Substitutions in a nanobody against a YgjP-like metallopeptidase domain

The starting design is a 121-residue nanobody (VHH) modelled against the YgjP-like metallopeptidase domain-containing protein of Candidatus Nitrosarchaeum limnium. All structures and binding effects here come from prediction, not measurement.

Target sequence: MPYLGKNYDLKIMLSDYQNSILFTNNEFQVTVTRKKPSKKAIEEIYQNWLLESARKLFQNKTKKLAKKLSISQPKIIIKNLKNKWGSITANNIVTLNQNLAKAPSDVIDYVILHELCHVKIKEHDHHFWNYVKKFMPNYHDKVRWLELHSKQIV

Starting nanobody: EVQLVESGGGLVQAGGFLRLSCELRGSFFDYFAMAWFRQAPGKEREFVAGMTASGKSKEFVKGRFTISRDNAKSTVYLQMSSLKPEDTAIYFCARQSPLGYGWSPESFDYWGRGTQVTVSS

Folding the sequences together gives this model.
Amino acid sequence: MPYLGKNYDLKIMLSDYQNSILFTNNEFQVTVTRKKPSKKAIEEIYQNWLLESARKLFQNKTKKLAKKLSISQPKIIIKNLKNKWGSITANNIVTLNQNLAKAPSDVIDYVILHELCHVKIKEHDHHFWNYVKKFMPNYHDKVRWLELHSKQIV
Amino acid sequence: EVQLVESGGGLVQAGGFLRLSCELRGSFFDYFAMAWFRQAPGKEREFVAGMTASGKSKEFVKGRFTISRDNAKSTVYLQMSSLKPEDTAIYFCARQSPLGYGWSPESFDYWGRGTQVTVSS
């Protein structure tokens, strides 16, 4: 199960009471009420955990990066987007793909930084990329990572 | 302003060849995946071929259509061979959004006006 750029083992346990999931000891511990849970059931439990983890993670990162850019923290929406890692509206509402939580921490920082830079510069021209480079000089490595690994984490 | 300018379309007999070109103007080219889509009358726009910024290609019409790019000219090409009447369509060049992925139209932020390809039987 991928999280923060690493792939972790899955341990399945039984319970009479409820399904649950815990990320601890560098593994996902999934408790299920059925002896032979389907792959889809396990995937749903993991995806719900990933969404809740992404909410906490992305809000925290956005707060820190907005401070670095000296801008007000925008509203963040987290979804399972199709075909995009993030987007921003004309009213500076940022939407981030929940599957981005599977990427390394510094790649997540790049995507958030990218969207926050649009608060100042709307077009993807040379001014925009110079602005991104000011805060993340190695951003090209993060673009490269997303290009190479998008199939694996969507 | 960002513009995509297609050229190279036209009328060709079945079995013929065409090379489409698309120049990206007003934007940095080297960081972007580029793609060709086509739309026949009354049909949905469909993926034809794409090339990542790193030069990896995907072609829906294997063996007949080949995508390539020339970063020095900010240009992507579609080499079309063994053309069939069912290839008749408007061919659109598109640039993928910096945070887009996959080859669905929704991941592309700029589109050319298109160039007509007509294949006569």

Numbering is sequential along each chain and follows no antibody scheme. In CDR3, Pro98 and Leu99 lie against the target around its helical His114, while Tyr101 runs along the target loop from Leu81 to Trp85. CDR1 rests on target Trp129 and His140, and CDR2 hydrogen-bonds to target Glu147. Each trial modifies the incumbent, the best design so far.

Trial 1. P98H replaces a CDR3 proline that sits against target His114, His124 and Trp129. The substitution is predicted to reduce affinity sharply and is dropped. The variant cannot be placed reliably on the target, but histidine may be too bulky for this spot.

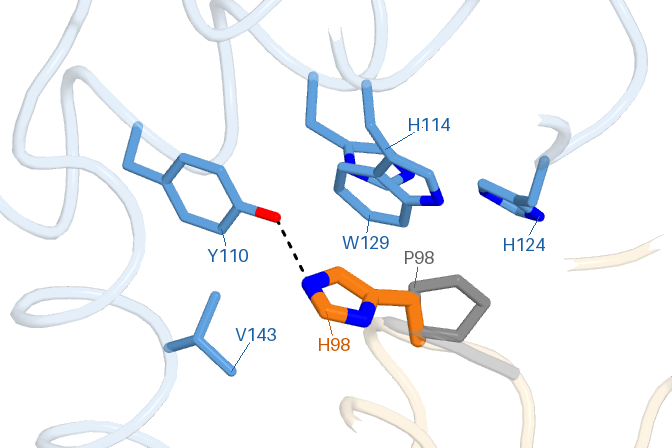
P98H near target His114, His124 and Trp129, with the old side chain in gray, the new one in orange and target residues in blue. Each close-up shows one of several predicted models, with close polar atoms joined by dashes; the text counts only contacts that most of the models share.

Trial 2. K58A/L99D changes a CDR2 lysine without a stable contact and a leucine that touches target Gly86, Tyr110, Val111, His114 and Glu115, its backbone bonded to Trp85. When the pair is introduced, the modelled complex is far weaker, and the incumbent stays. No dependable pose emerges. Burying a carboxylate beside target Glu115 is a plausible cause, though the substitutions are not separated.

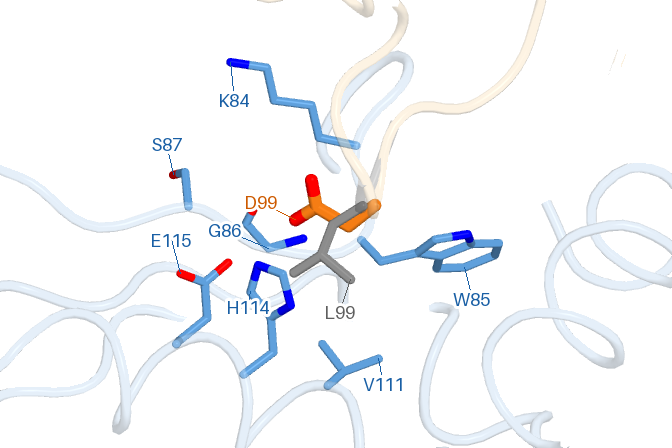
L99D, laid onto the earlier design's pose, with target Trp85, Val111, His114 and Glu115.

Trial 3. Y101L replaces a tyrosine that lies along target Asn83, Lys84, Trp85, Ser150 and Val154 and hydrogen-bonds to Asn97 and the Leu81 backbone. The prediction for Y101L: a probable wash, so it is not kept. Leucine loses those bonds but retains most of the packing and a backbone bond to target Asn83. New contacts with Asn83 from binder Ser104 and Glu106 may compensate.

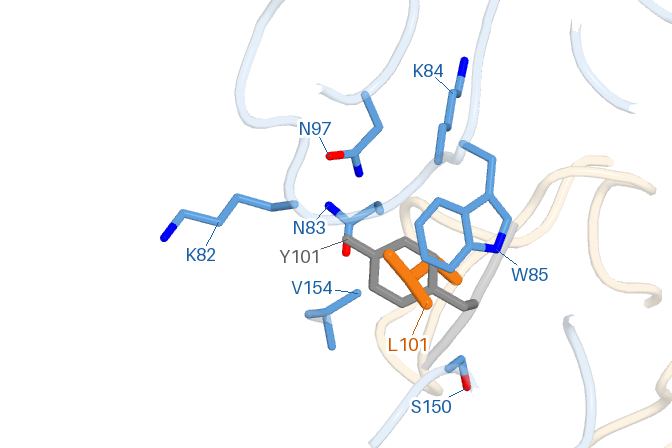
Y101L beside target Asn83, Trp85, Asn97 and Val154.

Trial 4. F32I removes a CDR1 ring that leans on target Trp129. I'd call F32I a winner for predicted binding, and it enters the incumbent. Ile32 makes no lasting contact with the target, so the contacts do not explain the gain.

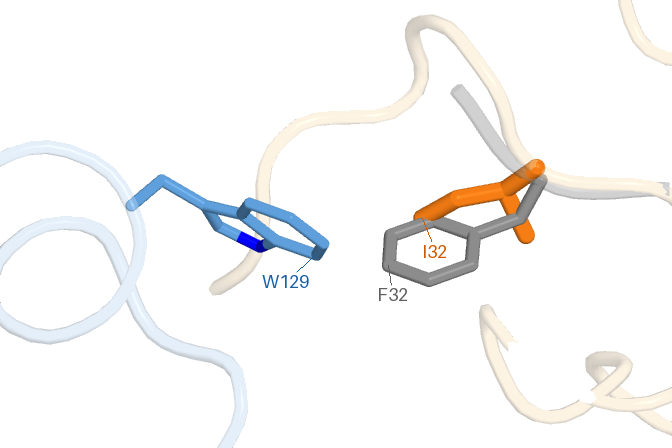
F32I with target Trp129.

Trial 5. T52D/L99G alters the threonine hydrogen-bonded to target Glu147 and the leucine lodged against target Val111 and His114. What this variant does to computed binding is reduce it greatly, and it is discarded. Its placement is uncertain. Either repulsion from Glu147 or the loss of leucine's packing could be responsible.

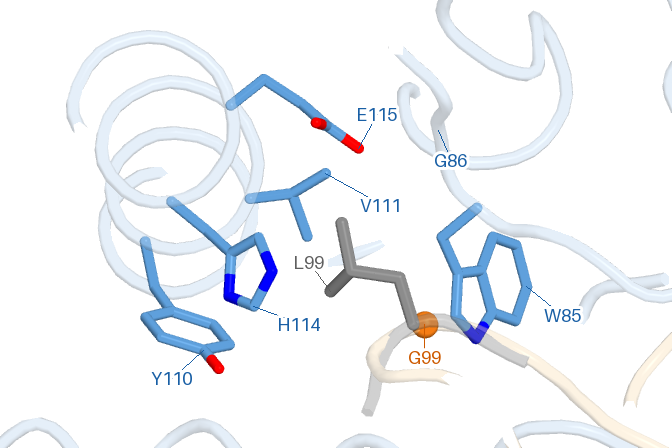
L99G, laid onto the earlier design's pose, with target Trp85, Tyr110, Val111 and His114.

Trial 6. Y31L/Y101F replaces the CDR1 tyrosine touching target His140 and the CDR3 tyrosine bonded to target Leu81 and Asn97. With both included, the binder is expected to outbind the incumbent, and both carry forward alongside F32I. Leu31 reaches target Tyr139 and Val143 as well as His140. Phe101 gives up the hydroxyl's bonds but covers target Lys82 through Trp85 and Val154. Broader nonpolar packing at position 31 may help, although neither change is tested alone.

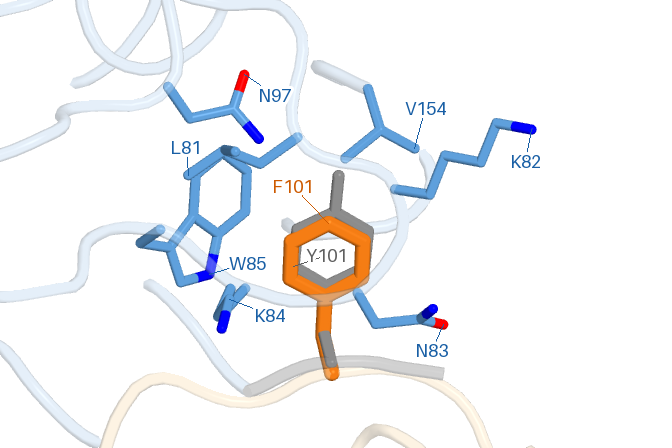
Y101F among target Leu81, Lys82, Asn83, Trp85 and Asn97.

Trial 7. S104H changes a CDR3 serine that hydrogen-bonds to target Asn83. The substitution is predicted to be about neutral for affinity and is not adopted. Histidine rests against Asn83 instead, apparently an even trade of a surface hydrogen bond for packing.

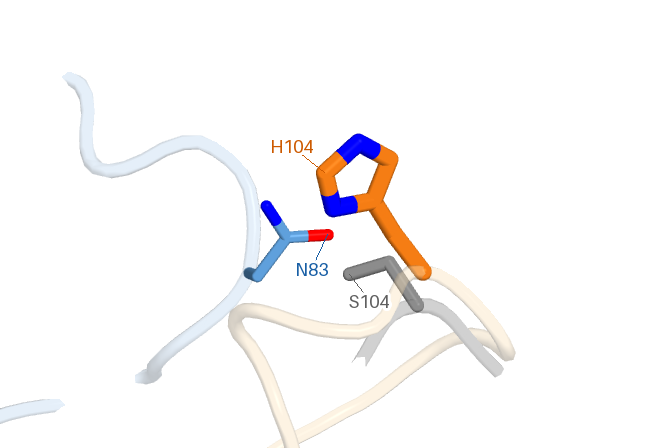
S104H next to target Asn83.

Trial 8. G26Y/S54D/G100S/D109H spans all three CDRs. Binder Ser54 hydrogen-bonds to target Glu147, while Gly26 grazes target Asp125, Gly100 target Asn83 and Lys84, and Asp109 target His124. When the set is introduced, the predicted complex is weaker, and the incumbent stands. Asp54 loses the Glu147 bonds and meets target Leu148, Tyr26 and His109 hold no contact, and Ser100 stays marginal. Binder Leu31 also loses target Tyr139, and binder Leu99 loses Gly86. An acid facing Glu147 is a likely liability, but the other changes may contribute.

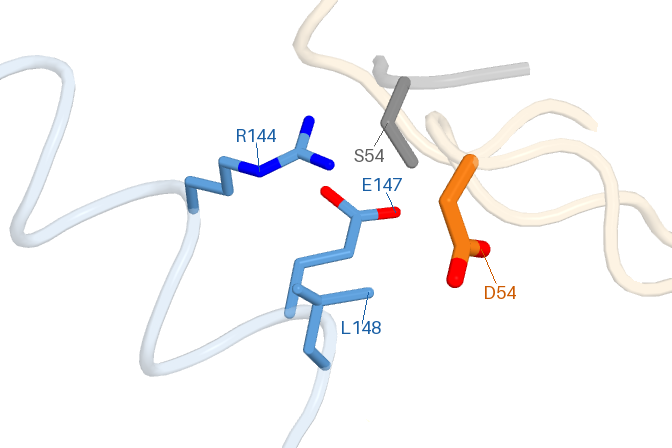
S54D with target Arg144, Glu147 and Leu148.

Trial 9. P98G removes the proline ring that meets target His114, His124 and Trp129. The prediction for P98G: probable impairment, so the incumbent is unchanged. Glycine only brushes these residues, while binder Val2, Phe28 and Arg95 pick up target Asp125, His126 and His124, respectively. In this background, those gains seem not to offset the lost packing and added flexibility.

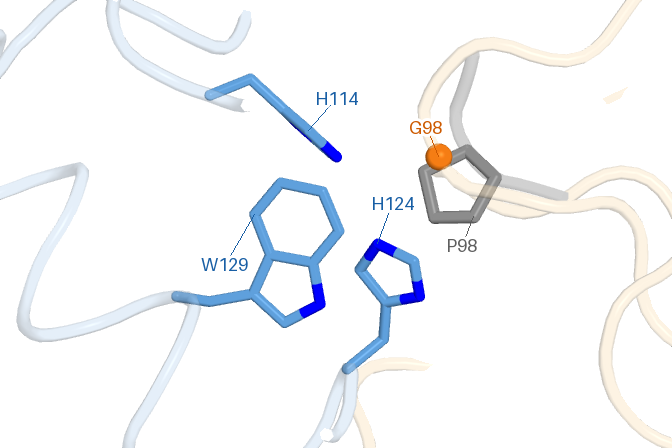
P98G near target His114, His124 and Trp129.

Trial 10. F28M/L31N/F101L/S104L changes the binder's Phe28 on target Trp129, its Leu31 on target Tyr139, His140 and Val143, and its Phe101 and Ser104 at the target's Asn83 loop. I'd call the combination a loser for modelled binding, and it is set aside. Met28 keeps Trp129, and Asn31 hydrogen-bonds to His140 but leaves Tyr139 and Val143. Leu101 no longer reaches target Lys82, and Leu104 loses the Asn83 bond. Reduced nonpolar coverage may outweigh a backbone bond gained between binder Ala53 and target Glu147.

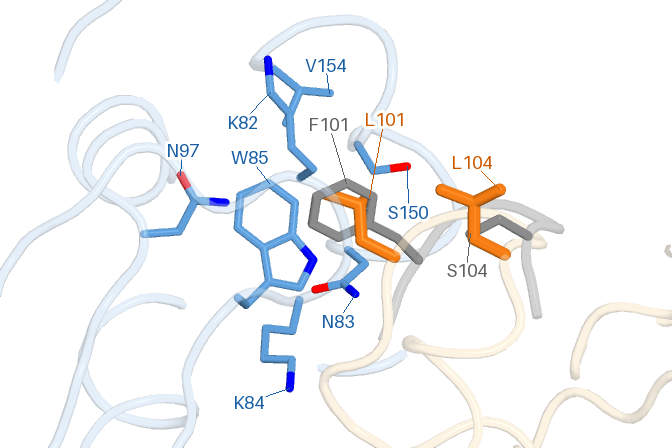
F101L/S104L with target Lys82, Asn83, Trp85 and Val154.

Trial 11. T52S trims a methyl group from the threonine that touches and hydrogen-bonds to target Glu147. What the variant does to predicted binding is essentially nothing, and Thr52 stays. Serine preserves both interactions, suggesting that the methyl adds little.

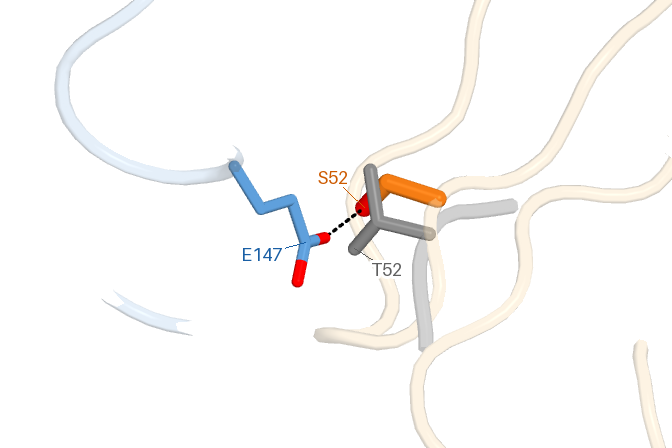
T52S beside target Glu147.

Trial 12. G26L adds a side chain to a CDR1 glycine that skims target Asp125. With G26L included, the binder is expected to track the incumbent closely, and the glycine is retained. Leu26 finds no consistent partner on the target, which probably accounts for the lack of effect.

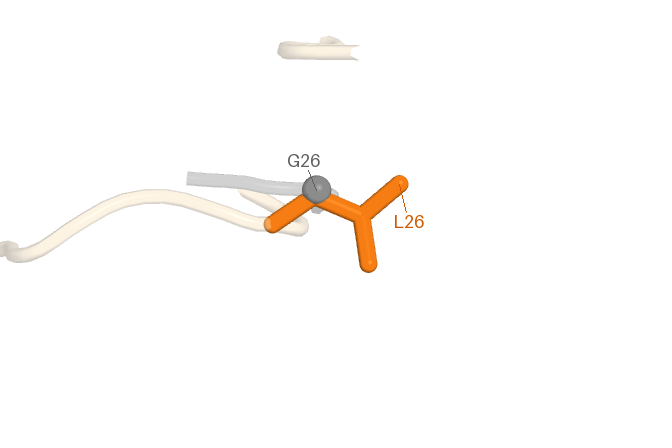
G26L, with no target residue near enough to draw.

Trial 13. F28G/S54Y/F101V/S107N replaces the rings on target Trp129 and the Lys82 to Trp85 loop, the serine bonded to target Glu147, and a serine lightly touching target Asn83. Together the substitutions reduce computed affinity and are not kept. Gly28 loses Trp129, and Tyr54 lies against target Arg144 and Glu147 without the hydrogen bonds. Val101 holds only Asn83 and Trp85, while Asn107 remains peripheral. The cost may be spread over several of these losses.

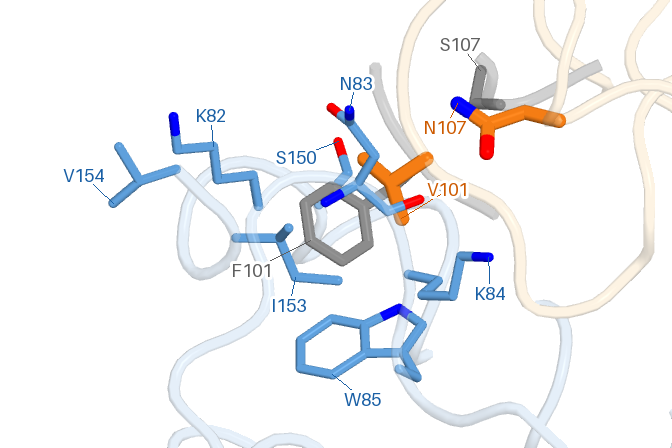
F101V/S107N with target Lys82, Asn83, Lys84, Trp85 and Val154.

Trial 14. G100F/F101Y enlarges a glycine grazing target Asn83 and Lys84 and restores the hydroxyl to the neighbouring ring on the same target loop. When both are introduced, the modelled complex is weaker, and neither carries forward. Phe100 presses on Asn83 and Lys84, Tyr101 bonds to target Asn97, and binder Ala53 bonds to target Glu147. However, position 101 loses target Lys82 and binder Leu99 loses target Gly86. The contacts give no clear explanation, though replacing glycine may disturb how Leu99 sits.

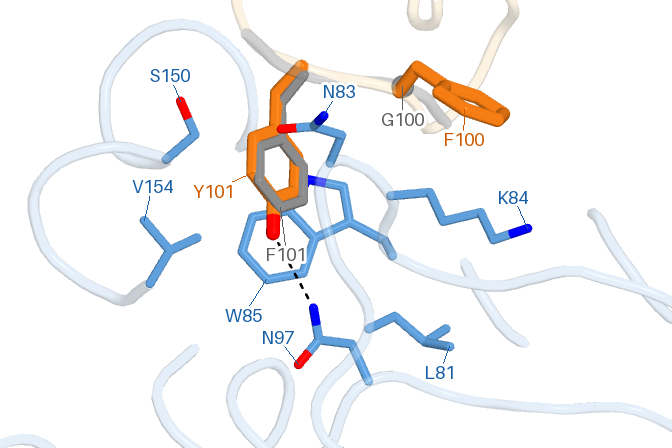
G100F/F101Y near target Asn83, Lys84, Trp85 and Asn97.

Trial 15. F28I/I32F/P98G/S104H changes the ring on target Trp129, an isoleucine with no stable contact, the proline against target His114, His124 and Trp129, and the serine bonded to target Asn83. The prediction for this set: probable improvement, and it becomes the incumbent. Ile28 keeps Trp129, the restored Phe32 meets Trp129 and target Val143, Gly98 makes only glancing contact, and His104 rests on Asn83. Binder Val2 and Leu99 gain packing on target Asp125 and Trp85, respectively, and binder Asp109 bonds to target His124. Singly, P98G is unfavorable, S104H is neutral and Ile32 is preferred to phenylalanine, so context appears to matter. Perhaps smaller residues at 28 and 98 make room for Phe32, but no variant isolates this.

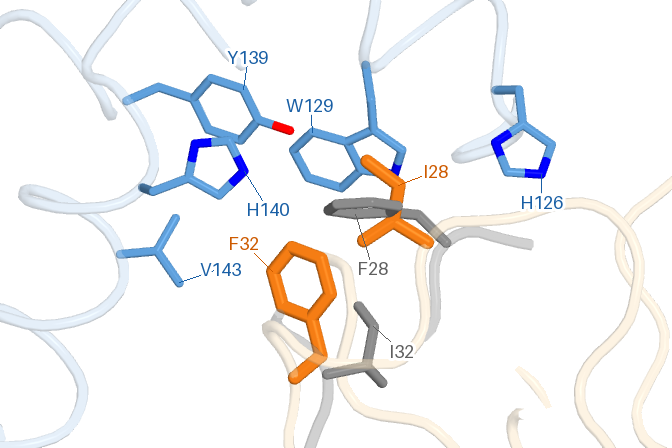
F28I/I32F with target His126, Trp129, Tyr139 and Val143.

The best design overall comes from trial 15 and is predicted to bind far better than the start, with a confidently modelled interface. Its net changes are F28I/Y31L/P98G/Y101F/S104H.

Final nanobody: EVQLVESGGGLVQAGGFLRLSCELRGSIFDLFAMAWFRQAPGKEREFVAGMTASGKSKEFVKGRFTISRDNAKSTVYLQMSSLKPEDTAIYFCARQSGLGFGWHPESFDYWGRGTQVTVSS

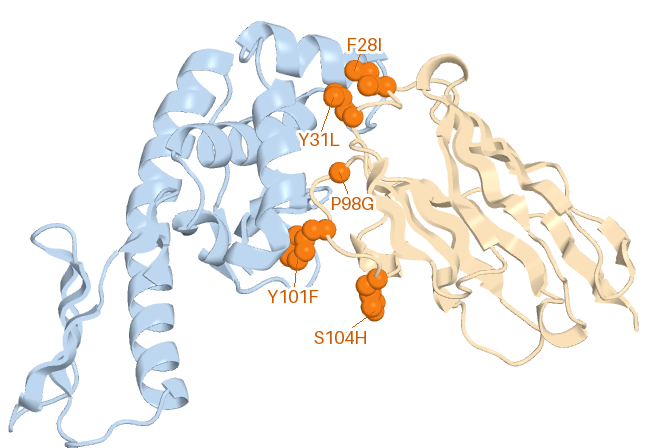
The whole final complex, with the target in pale blue, the binder in pale orange and side chains that differ from the start as orange spheres.

Against this target, the predictions favor a CDR3 that pairs its backbone with target Asn83 and Trp85 and presents nonpolar side chains at 99 and 101. Binder Leu99 appears central: both variants that replace it fare far worse, although each carries a second change. Phenylalanine suits position 101, where the tyrosine hydroxyl seems dispensable and leucine alone is tolerated in place of tyrosine.

In CDR1, the predictions favor hydrophobic residues at 28 and 31 over target Trp129, Tyr139 and His140. The best choices at binder 32 and 98 appear to depend on their neighbours. In CDR2, small hydroxyl-bearing residues at 52 and 54 suit target Glu147, while single changes at binder 26 and 104 matter little. The predictions argue against histidine at 98 and, on the less direct evidence of combined substitutions, against acids at 52, 54 or 99, glycine at 28 or 99, and added bulk at 54 or 100.